User: The target is a type II toxin-antitoxin system PemK/MazF family toxin from Bacteroidota.

Target sequence: MIQFKFGDVVLLNFPFSDGTNFKKRPALIINDFNDGDILVCRITSQKHFDKYDIIVENWAKFGLLIPSSIRVHKLATLDKKLFYKKLGSIDFEIEKQVKSLVSQLTDN

Starting minibinder sequence: MLTEDDLLDFLAELLYYTIYSDELQEEAVKKYEEFAEKNWKDIKKNLKKLPKDVKKRIKADVRRAIKKVKKRKGPYDPEIEKLLKRLLKVLEEA

In silico complex, binder last:
């Protein structure tokens, strides 16, 4: 069983709505609890300027193909079987930003 | 009317699918072709508006996708190759 680490940028396989094929979308690994699931947050090409959005300036460095942002508050627990391929890893500066934002998720 | 965000979503889905799939499927290819045909004027317009560094990176990834298509040679790869070449031509002209 593959173990993922915080900061892994991965490509996930999602079925199309008709179930006949798969679309591939990137996500950021937050953690792997070794229970068959992975905790991720969304990576999107849509522009968002919320407090919890990180604009990825060097997206190509991390294996992303299009200008992208990390939406740290858009968390999901997903089946590890959706994993398709590792694209890369975020760098230390983005790791610090993600960790800081995660620590703030329960603040009011 | 197709926005810049819609263009980037389309490009992301097309490129990740084309580069990383083992085989392309007819229904997925039809969806990309139909989207591109319906929105072609807006796709060209928004591609030309992208910042130069962004266009350079997208151009490289489109070329990578074309190489993958030519190597894979599946039954639906020729259709995606045509679309990728149309996109590349617009990116090279801008």
């Amino acid at each position: 069983m593959i173990q993922f680490k915080f900061g892994d940028v991965v490509l996930l396989n999602f079925p199309f709505s008709d179930g006949t094929n798969f679309k591939k979308r990137p996500a950021l690994i937050i953690n792997d609890f070794n229970d068959g699931d992975i905790l991720v947050c969304r990576i999107t090409s849509q522009k968002h300027f919320d407090k919890y959005d990180i604009i990825v300036e060097n997206w190509a460095k991390f294996g992303l193909l299009i200008p992208s942002s990390i939406r740290v508050h858009k968390l999901a627990t997903l089946d590890k079987k959706l994993f398709y391929k590792k694209l890369g890893s975020i760098d230390f500066e983005i790791e610090k930003q993600v960790k800081s934002l995660v620590s703030q998720l329960t603040d009011n | 009317m197709l926005t810049e965000d819609d263009l980037l979503d389309f490009l992301a889905e097309l490129l990740y699918y084309t580069i990383y799939s083992d085989e392309l499927q007819e229904e997925a290819v039809k969806k990309y072709e139909e989207f591109a045909e319906k929105n072609w004027k807006d796709i060209k317009k928004n591609l030309k508006k992208l910042p130069k560094d962004v266009k350079k990176r997208i151009k490289a990834d489109v070329r990578r996708a074309i190489k993958k298509v030519k190597k894979r040679k599946g039954p639906y790869d020729p259709e995606i190759e045509k679309l990728l070449k149309r996109l590349l031509k617009v990116l090279e002209e801008a």

Expert: All structures and binding outcomes here are computed predictions, not measurements.

User: I need a binder at least as good as the reference, the best design so far, which for now is the starting one. Does E4->D + L11->Y + Q25->M + A28->M clear that bar?

Expert: No, it is predicted to fall far short, with no reliable placement on the target. In the reference, binder E4 forms a salt bridge with target K47, binder L11 rests against target I66, and binder Q25 and A28 lie by target N21. Aspartate may be too short or tyrosine too bulky, but the effects cannot be separated.

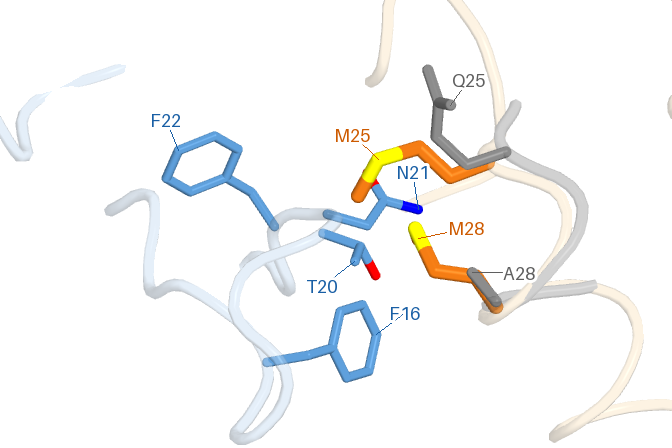
Q25->M and A28->M laid onto the reference pose near target F16, T20, N21 and F22, with old side chains gray, new ones orange and target residues blue. These views use one predicted model apiece and draw its polar contacts as dashes; some don't hold up in repeat predictions, and the text doesn't count them.

User: Assuming E4->D + E13->M + V54->G were built, would it beat the reference?

Expert: Probably not; it is predicted to bind less well. Binder M13 settles against target K23 and R25, and binder D9 trades target Q46 for a salt bridge with R25. But the shorter D4 loses target K47, and G54, lacking a side chain, gives up valine's contact with target W59 and P67. The losses may outweigh the gains.

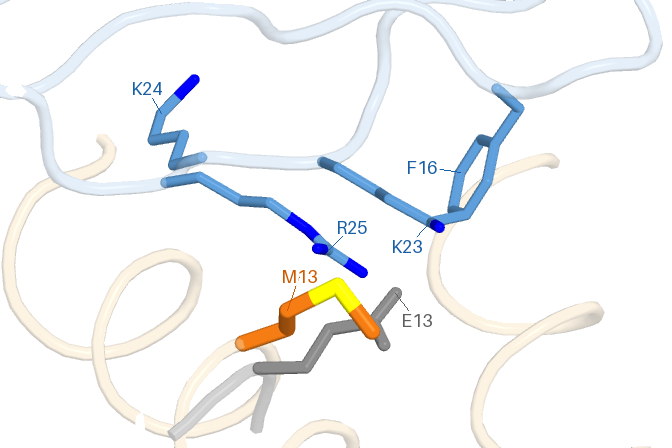
E13->M beside target F16, K23, K24 and R25.

User: Imagine a mutant differing from the reference only by D5->E + E13->M + L15->V. How would its affinity compare?

Expert: Its predicted affinity is much lower, and its position is uncertain. Binder D5 normally lies against target Q46 and K47, hydrogen bonding to the K47 backbone, a fit that longer glutamate could upset. Valine may also withdraw the light contact of binder L15 with target L65 and I66.

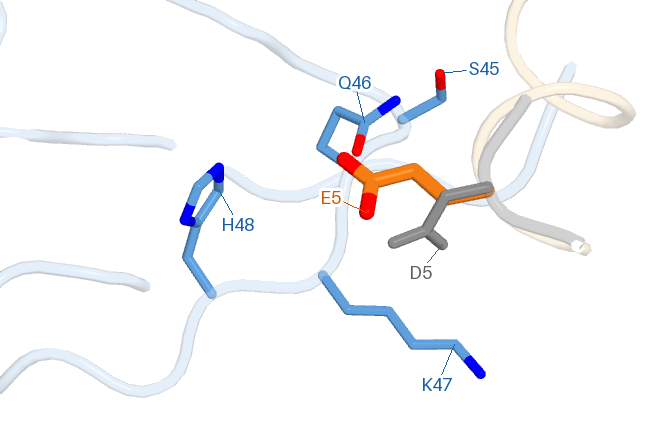
D5->E laid onto the reference pose near target S45, Q46, K47 and H48.

User: Does L15->I + Y16->M + Y20->F at least match the reference?

Expert: No, the prediction is far worse and gives no dependable pose. Both tyrosines on the binder's first helix normally lie against target L11 and K24. Y16 also meets target P26 and hydrogen bonds to the L65 backbone, while Y20 reaches target Y84, K85 and L87. Methionine offers neither ring nor hydroxyl, a plausible cost, though the other substitutions may contribute.

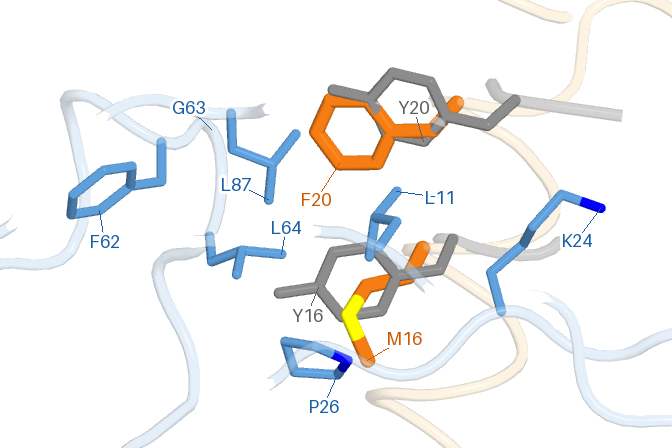
Y20->F and Y16->M with target L11, K24, P26, F62, G63, L64 and L87.

User: If E4->W + Y20->N + D22->F were made, would it outperform the reference?

Expert: Probably not; it is expected to trail badly, without a clear binding mode. Tryptophan cannot form binder E4's salt bridge to target K47, and asparagine is likely too small and polar to cover target L11 and L87 as binder Y20 does. Binder D22, in a loop, only grazes target Y84 to begin with.

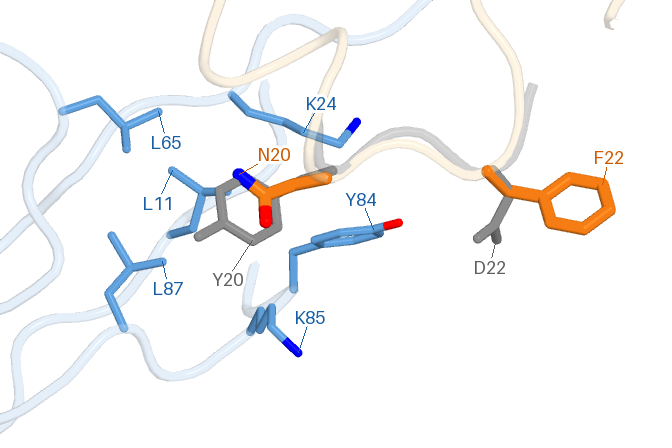
Y20->N and D22->F laid onto the reference pose near target L11, K24, L65, Y84, K85 and L87.

User: Suppose the only differences are D5->E + Y20->R + V54->I. What happens to affinity?

Expert: Predicted affinity drops sharply, and no trustworthy complex emerges. Arginine replaces binder Y20's ring with a positive charge near target K24 and K85, which may repel it. The other substitutions enlarge side chains already touching target Q46 and W59, so crowding is also possible.

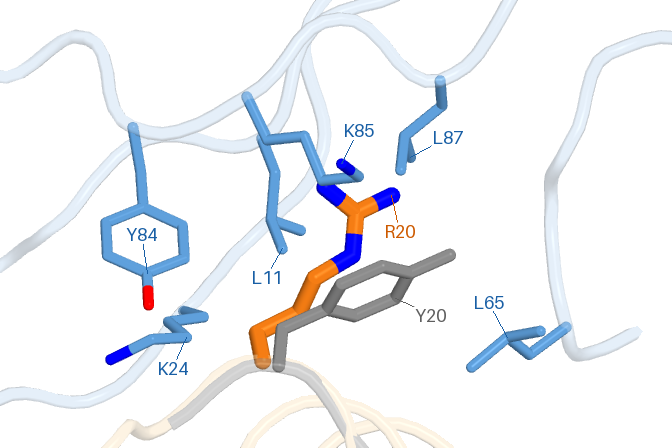
Y20->R laid onto the reference pose near target L11, K24, L65, Y84, K85 and L87.

User: Is L11->I + E13->K + L15->M + R57->Y at least as good as the reference?

Expert: No, it is computed to be far weaker, with its placement unresolved. Both binder leucines near target I66 change shape, and tyrosine replaces binder R57 against target W59. Binder K13 also brings positive charge toward target K23 and R25, which is plausibly unfavorable.

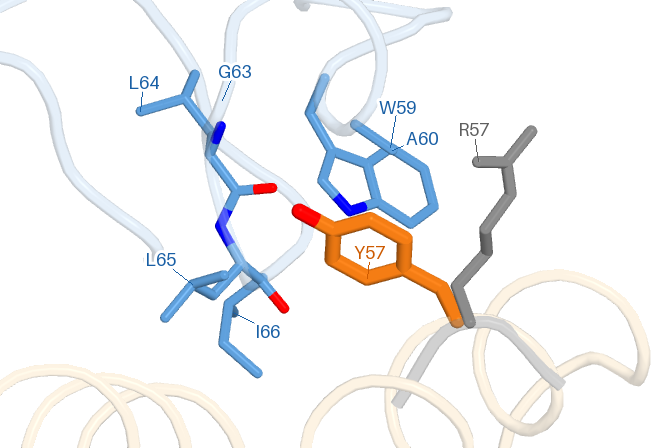
R57->Y laid onto the reference pose near target W59, A60, G63, L64, L65 and I66.

User: Would E4->A + L11->V + E13->R + E27->R, once built, beat the reference?

Expert: Probably not; it is predicted to fall well behind and finds no convincing pose. Binder A4 cannot pair with target K47, V11 has less reach toward target I66, and R13 would face target K23 and R25. Reversing binder E27's charge near target D18 looks sensible, but any benefit is hidden here.

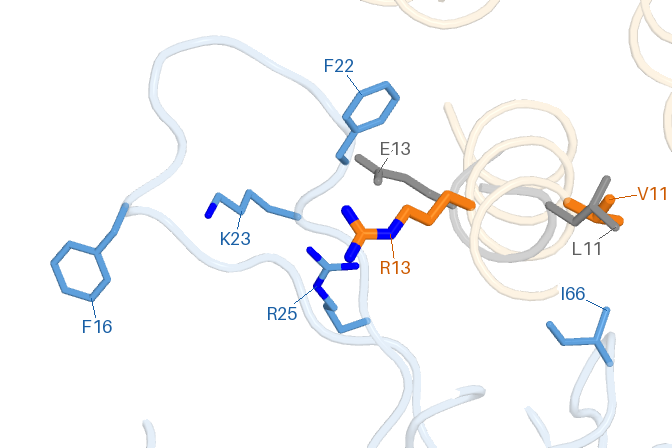
E13->R and L11->V with target F16, F22, K23, R25 and I66.

User: Picture the reference with just E13->K + Y16->S + D22->F + R57->Q. How does affinity compare?

Expert: It is much lower in the prediction, which leaves the pose in doubt. Serine cannot fill binder Y16's space among target L11, K24, P26 and L65, and binder position 13 again turns positive beside basic target residues. Either could be costly, so this says little about the other two substitutions.

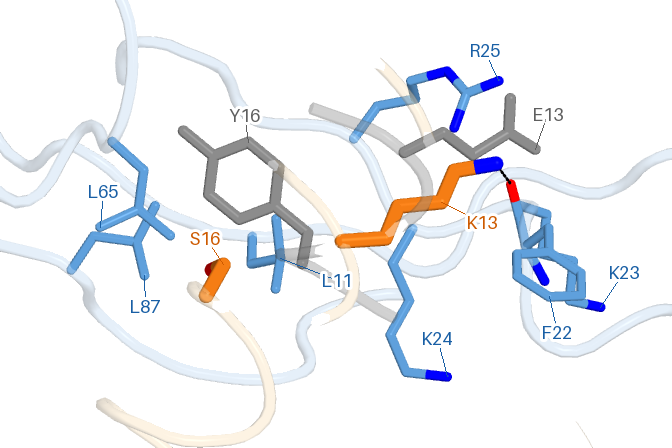
Y16->S and E13->K with target L11, F22, K23, K24, R25, L65 and L87.

User: Does D5->E + D9->L + Q25->Y + V54->Q meet the standard of the reference?

Expert: No, it is predicted to miss by a wide margin, and cannot be placed with confidence. Leucine lacks the polar group with which binder D9 can hydrogen bond to target S45 and Q46. Glutamine also puts a polar side chain where binder V54 meets target W59 and P67. Both are plausible liabilities.

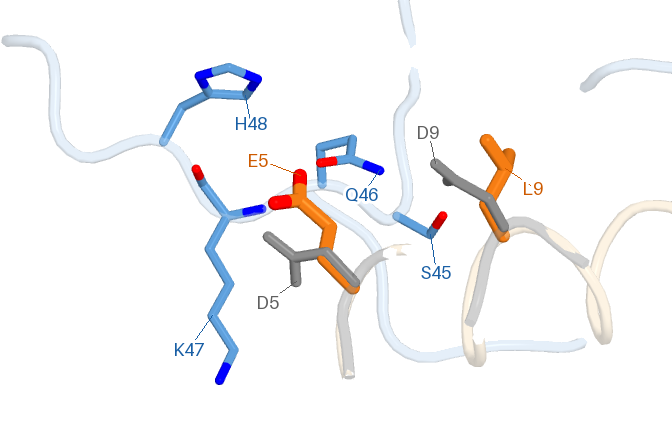
D9->L and D5->E laid onto the reference pose near target S45, Q46, K47 and H48.

User: Assuming L11->M + S21->K + K31->R + R57->Y were built, would it bind better than the reference?

Expert: Probably not; modelled binding is far poorer, with no well-defined arrangement. Binder K21 would bring like charge near target K24, and Y57 might fit awkwardly against target W59. The substitutions facing target I66 and F16 are milder. The old contacts point to no single cause.

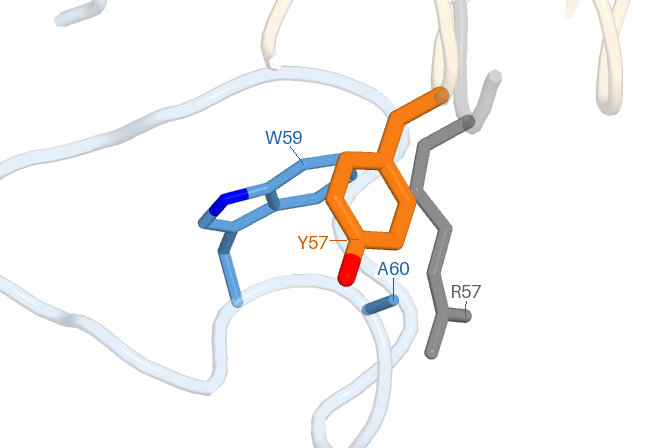
R57->Y beside target W59 and A60.

User: Imagine changing only A12->I + S21->E + A28->H + D61->Y. Where does affinity land?

Expert: Far below the reference in the prediction, again without a credible pose. Every substitution adds bulk. Binder A12 already touches target I66 and binder D61 touches target L65, so isoleucine and tyrosine may hold the binder away from that loop.

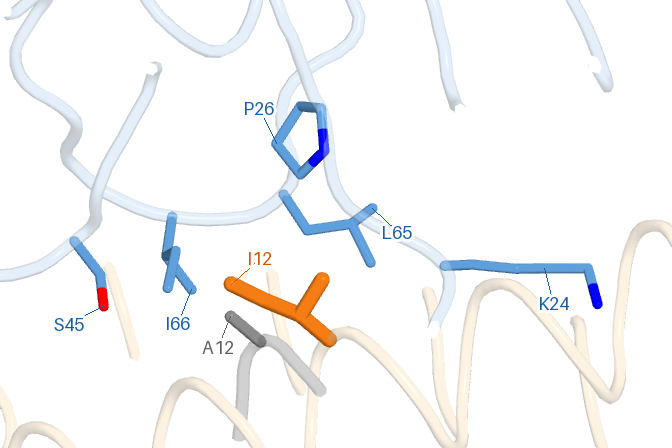
A12->I with target K24, P26, S45, L65 and I66.

User: Does E13->D + E27->K + E33->V clear the bar set by the reference?

Expert: Yes, it is predicted to surpass it, and becomes the new reference. Binder E13 only brushes target F16 and K23, whereas D13 rests against K23 and forms a salt bridge with R25. Binder K27 swaps a hydrogen bond to target T20 for simple contact and removes a negative charge near target D18. Binder position 33 stays off the interface. Better charge matching is a likely explanation, though no substitution is isolated.

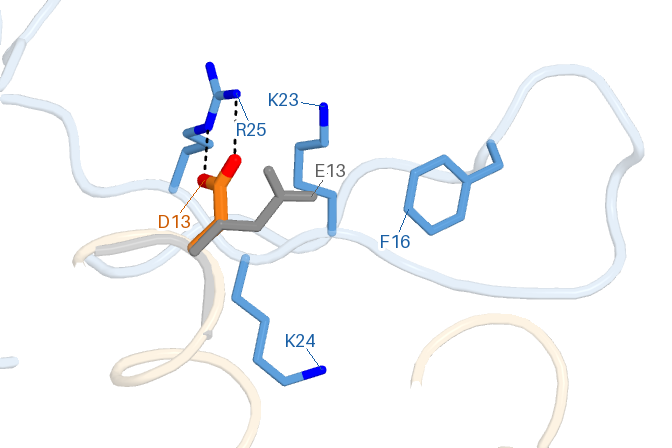
E13->D beside target F16, K23, K24 and R25.

User: If D9->E + R57->Q + Y76->E were built, would it beat this reference?

Expert: Probably not; they are predicted to be about even, so the reference stays. Binder E9 exchanges hydrogen bonds with target S45 for one with Q46 and a salt bridge with R25. Binder Q57 keeps target W59 but loses A60, and binder L11 leaves target I66. Binder position 76 makes no lasting contact. Gains and losses seem to cancel.

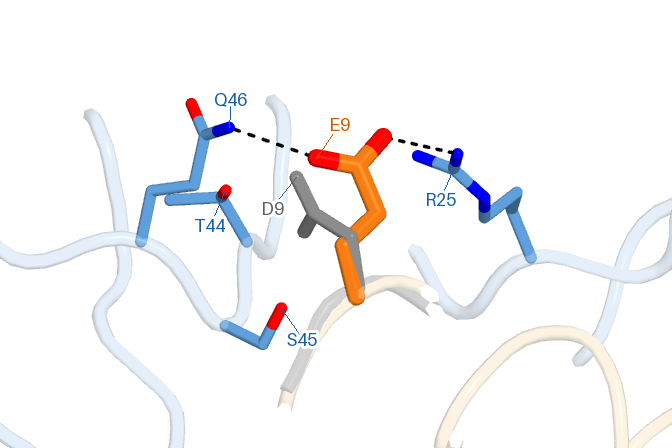
D9->E with target R25, T44, S45 and Q46.

User: Take a mutant differing only by A28->Q + R57->Q + D61->N. How would its affinity compare?

Expert: Its predicted affinity is higher, and all three substitutions carry forward. Binder N61 keeps contact with target L65 and adds a hydrogen bond to its backbone, plausibly because an amide can donate one where aspartate cannot. Binder Q28 just reaches target F16 and N21, while Q57 retains target W59. Binder L15 gains target I66 and Y20 gains target K24, although D13 loses target K23. The credit belongs to the set.

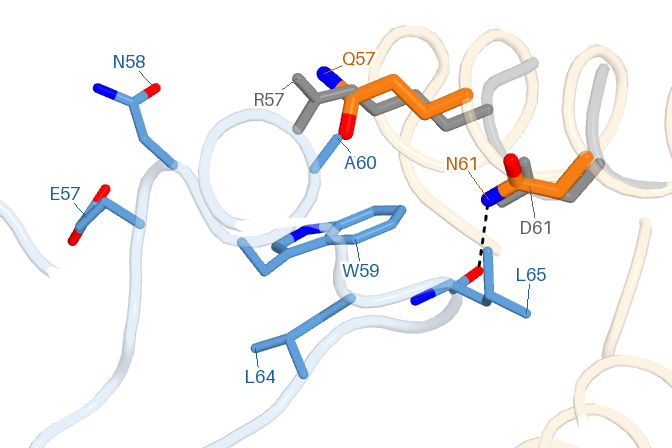
R57->Q and D61->N with target E57, N58, W59, A60, L64 and L65.

User: Is D9->E + K48->R + V54->T at least as good as the reference?

Expert: Yes, it is predicted to match it, without replacing it. In this reference, binder D9 has a salt bridge with target R25 and a backbone hydrogen bond with S45; E9 bonds to Q46 instead. Binder T54, similar in shape to valine, keeps target P67, and binder position 48 stays clear of the target.

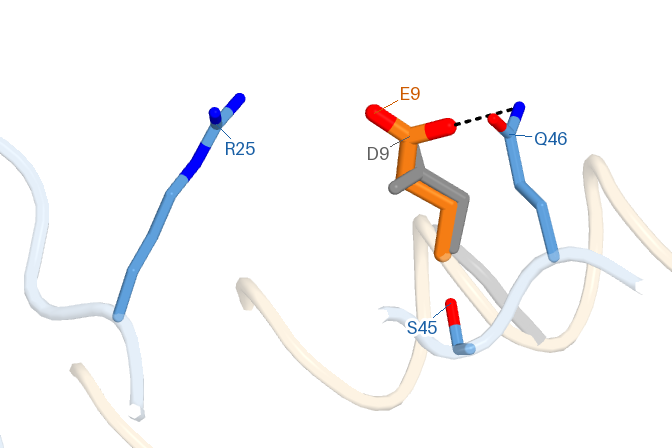
D9->E with target R25, S45 and Q46.

User: Assuming D9->E + A12->G + L47->F + K48->R were built, would it beat the reference?

Expert: Most likely, yes; it is predicted to bind better and becomes the reference. Binder E9 keeps the salt bridge with target R25 but loses the S45 bond. Binder G12 only skims target I66, and binder L8, L11 and L15 lose their packing against it. Binder F47 and R48 make no lasting target contact. These contacts do not explain the gain. The previous mutant shares D9->E + K48->R, hinting at a role for A12->G or L47->F, but its V54->T clouds the comparison.

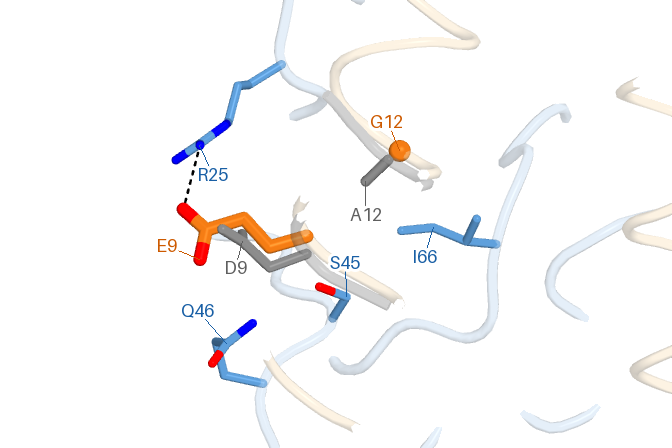
D9->E and A12->G with target R25, S45, Q46 and I66.

User: Which design is best overall?

Expert: That one, which is predicted to bind far better than the start and has a confidently modelled interface. It carries D9->E + A12->G + E13->D + E27->K + A28->Q + E33->V + L47->F + K48->R + R57->Q + D61->N.

Final sequence: MLTEDDLLEFLGDLLYYTIYSDELQEKQVKKYVEFAEKNWKDIKKNFRKLPKDVKKQIKANVRRAIKKVKKRKGPYDPEIEKLLKRLLKVLEEA

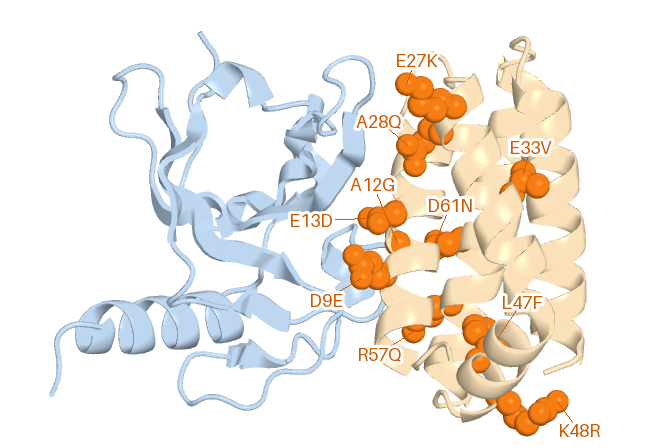
The whole final complex, with the target pale blue, the binder pale orange and side chains that differ from the start as orange spheres.

User: What does this target want from a binder?

Expert: The predictions favor keeping binder Y16 and Y20 over the patch around target L11 and K24, with Y16 bonded to the L65 backbone. They favor acidic residues along the same helix: binder E4 and D5 at target K47 and Q46, and binder E9 and D13 at target R25.

Around this core, they favor amides at binder 28, 57 and 61, facing target N21, W59 and L65 respectively. Nonpolar binder L8, V54 and I58 meet target P67, binder L15 meets target L65, and position 12 stays small. In the binder's loop, S21 and D22 hydrogen bond to target K24 and Y84.

The predictions disfavor mutants that replace either tyrosine, put positive charge at binder 13 or 21, alter binder E4 or D5, or add bulky side chains at binder 12, 57 or 61. Every mutant combines several substitutions, so each of these preferences is an inference.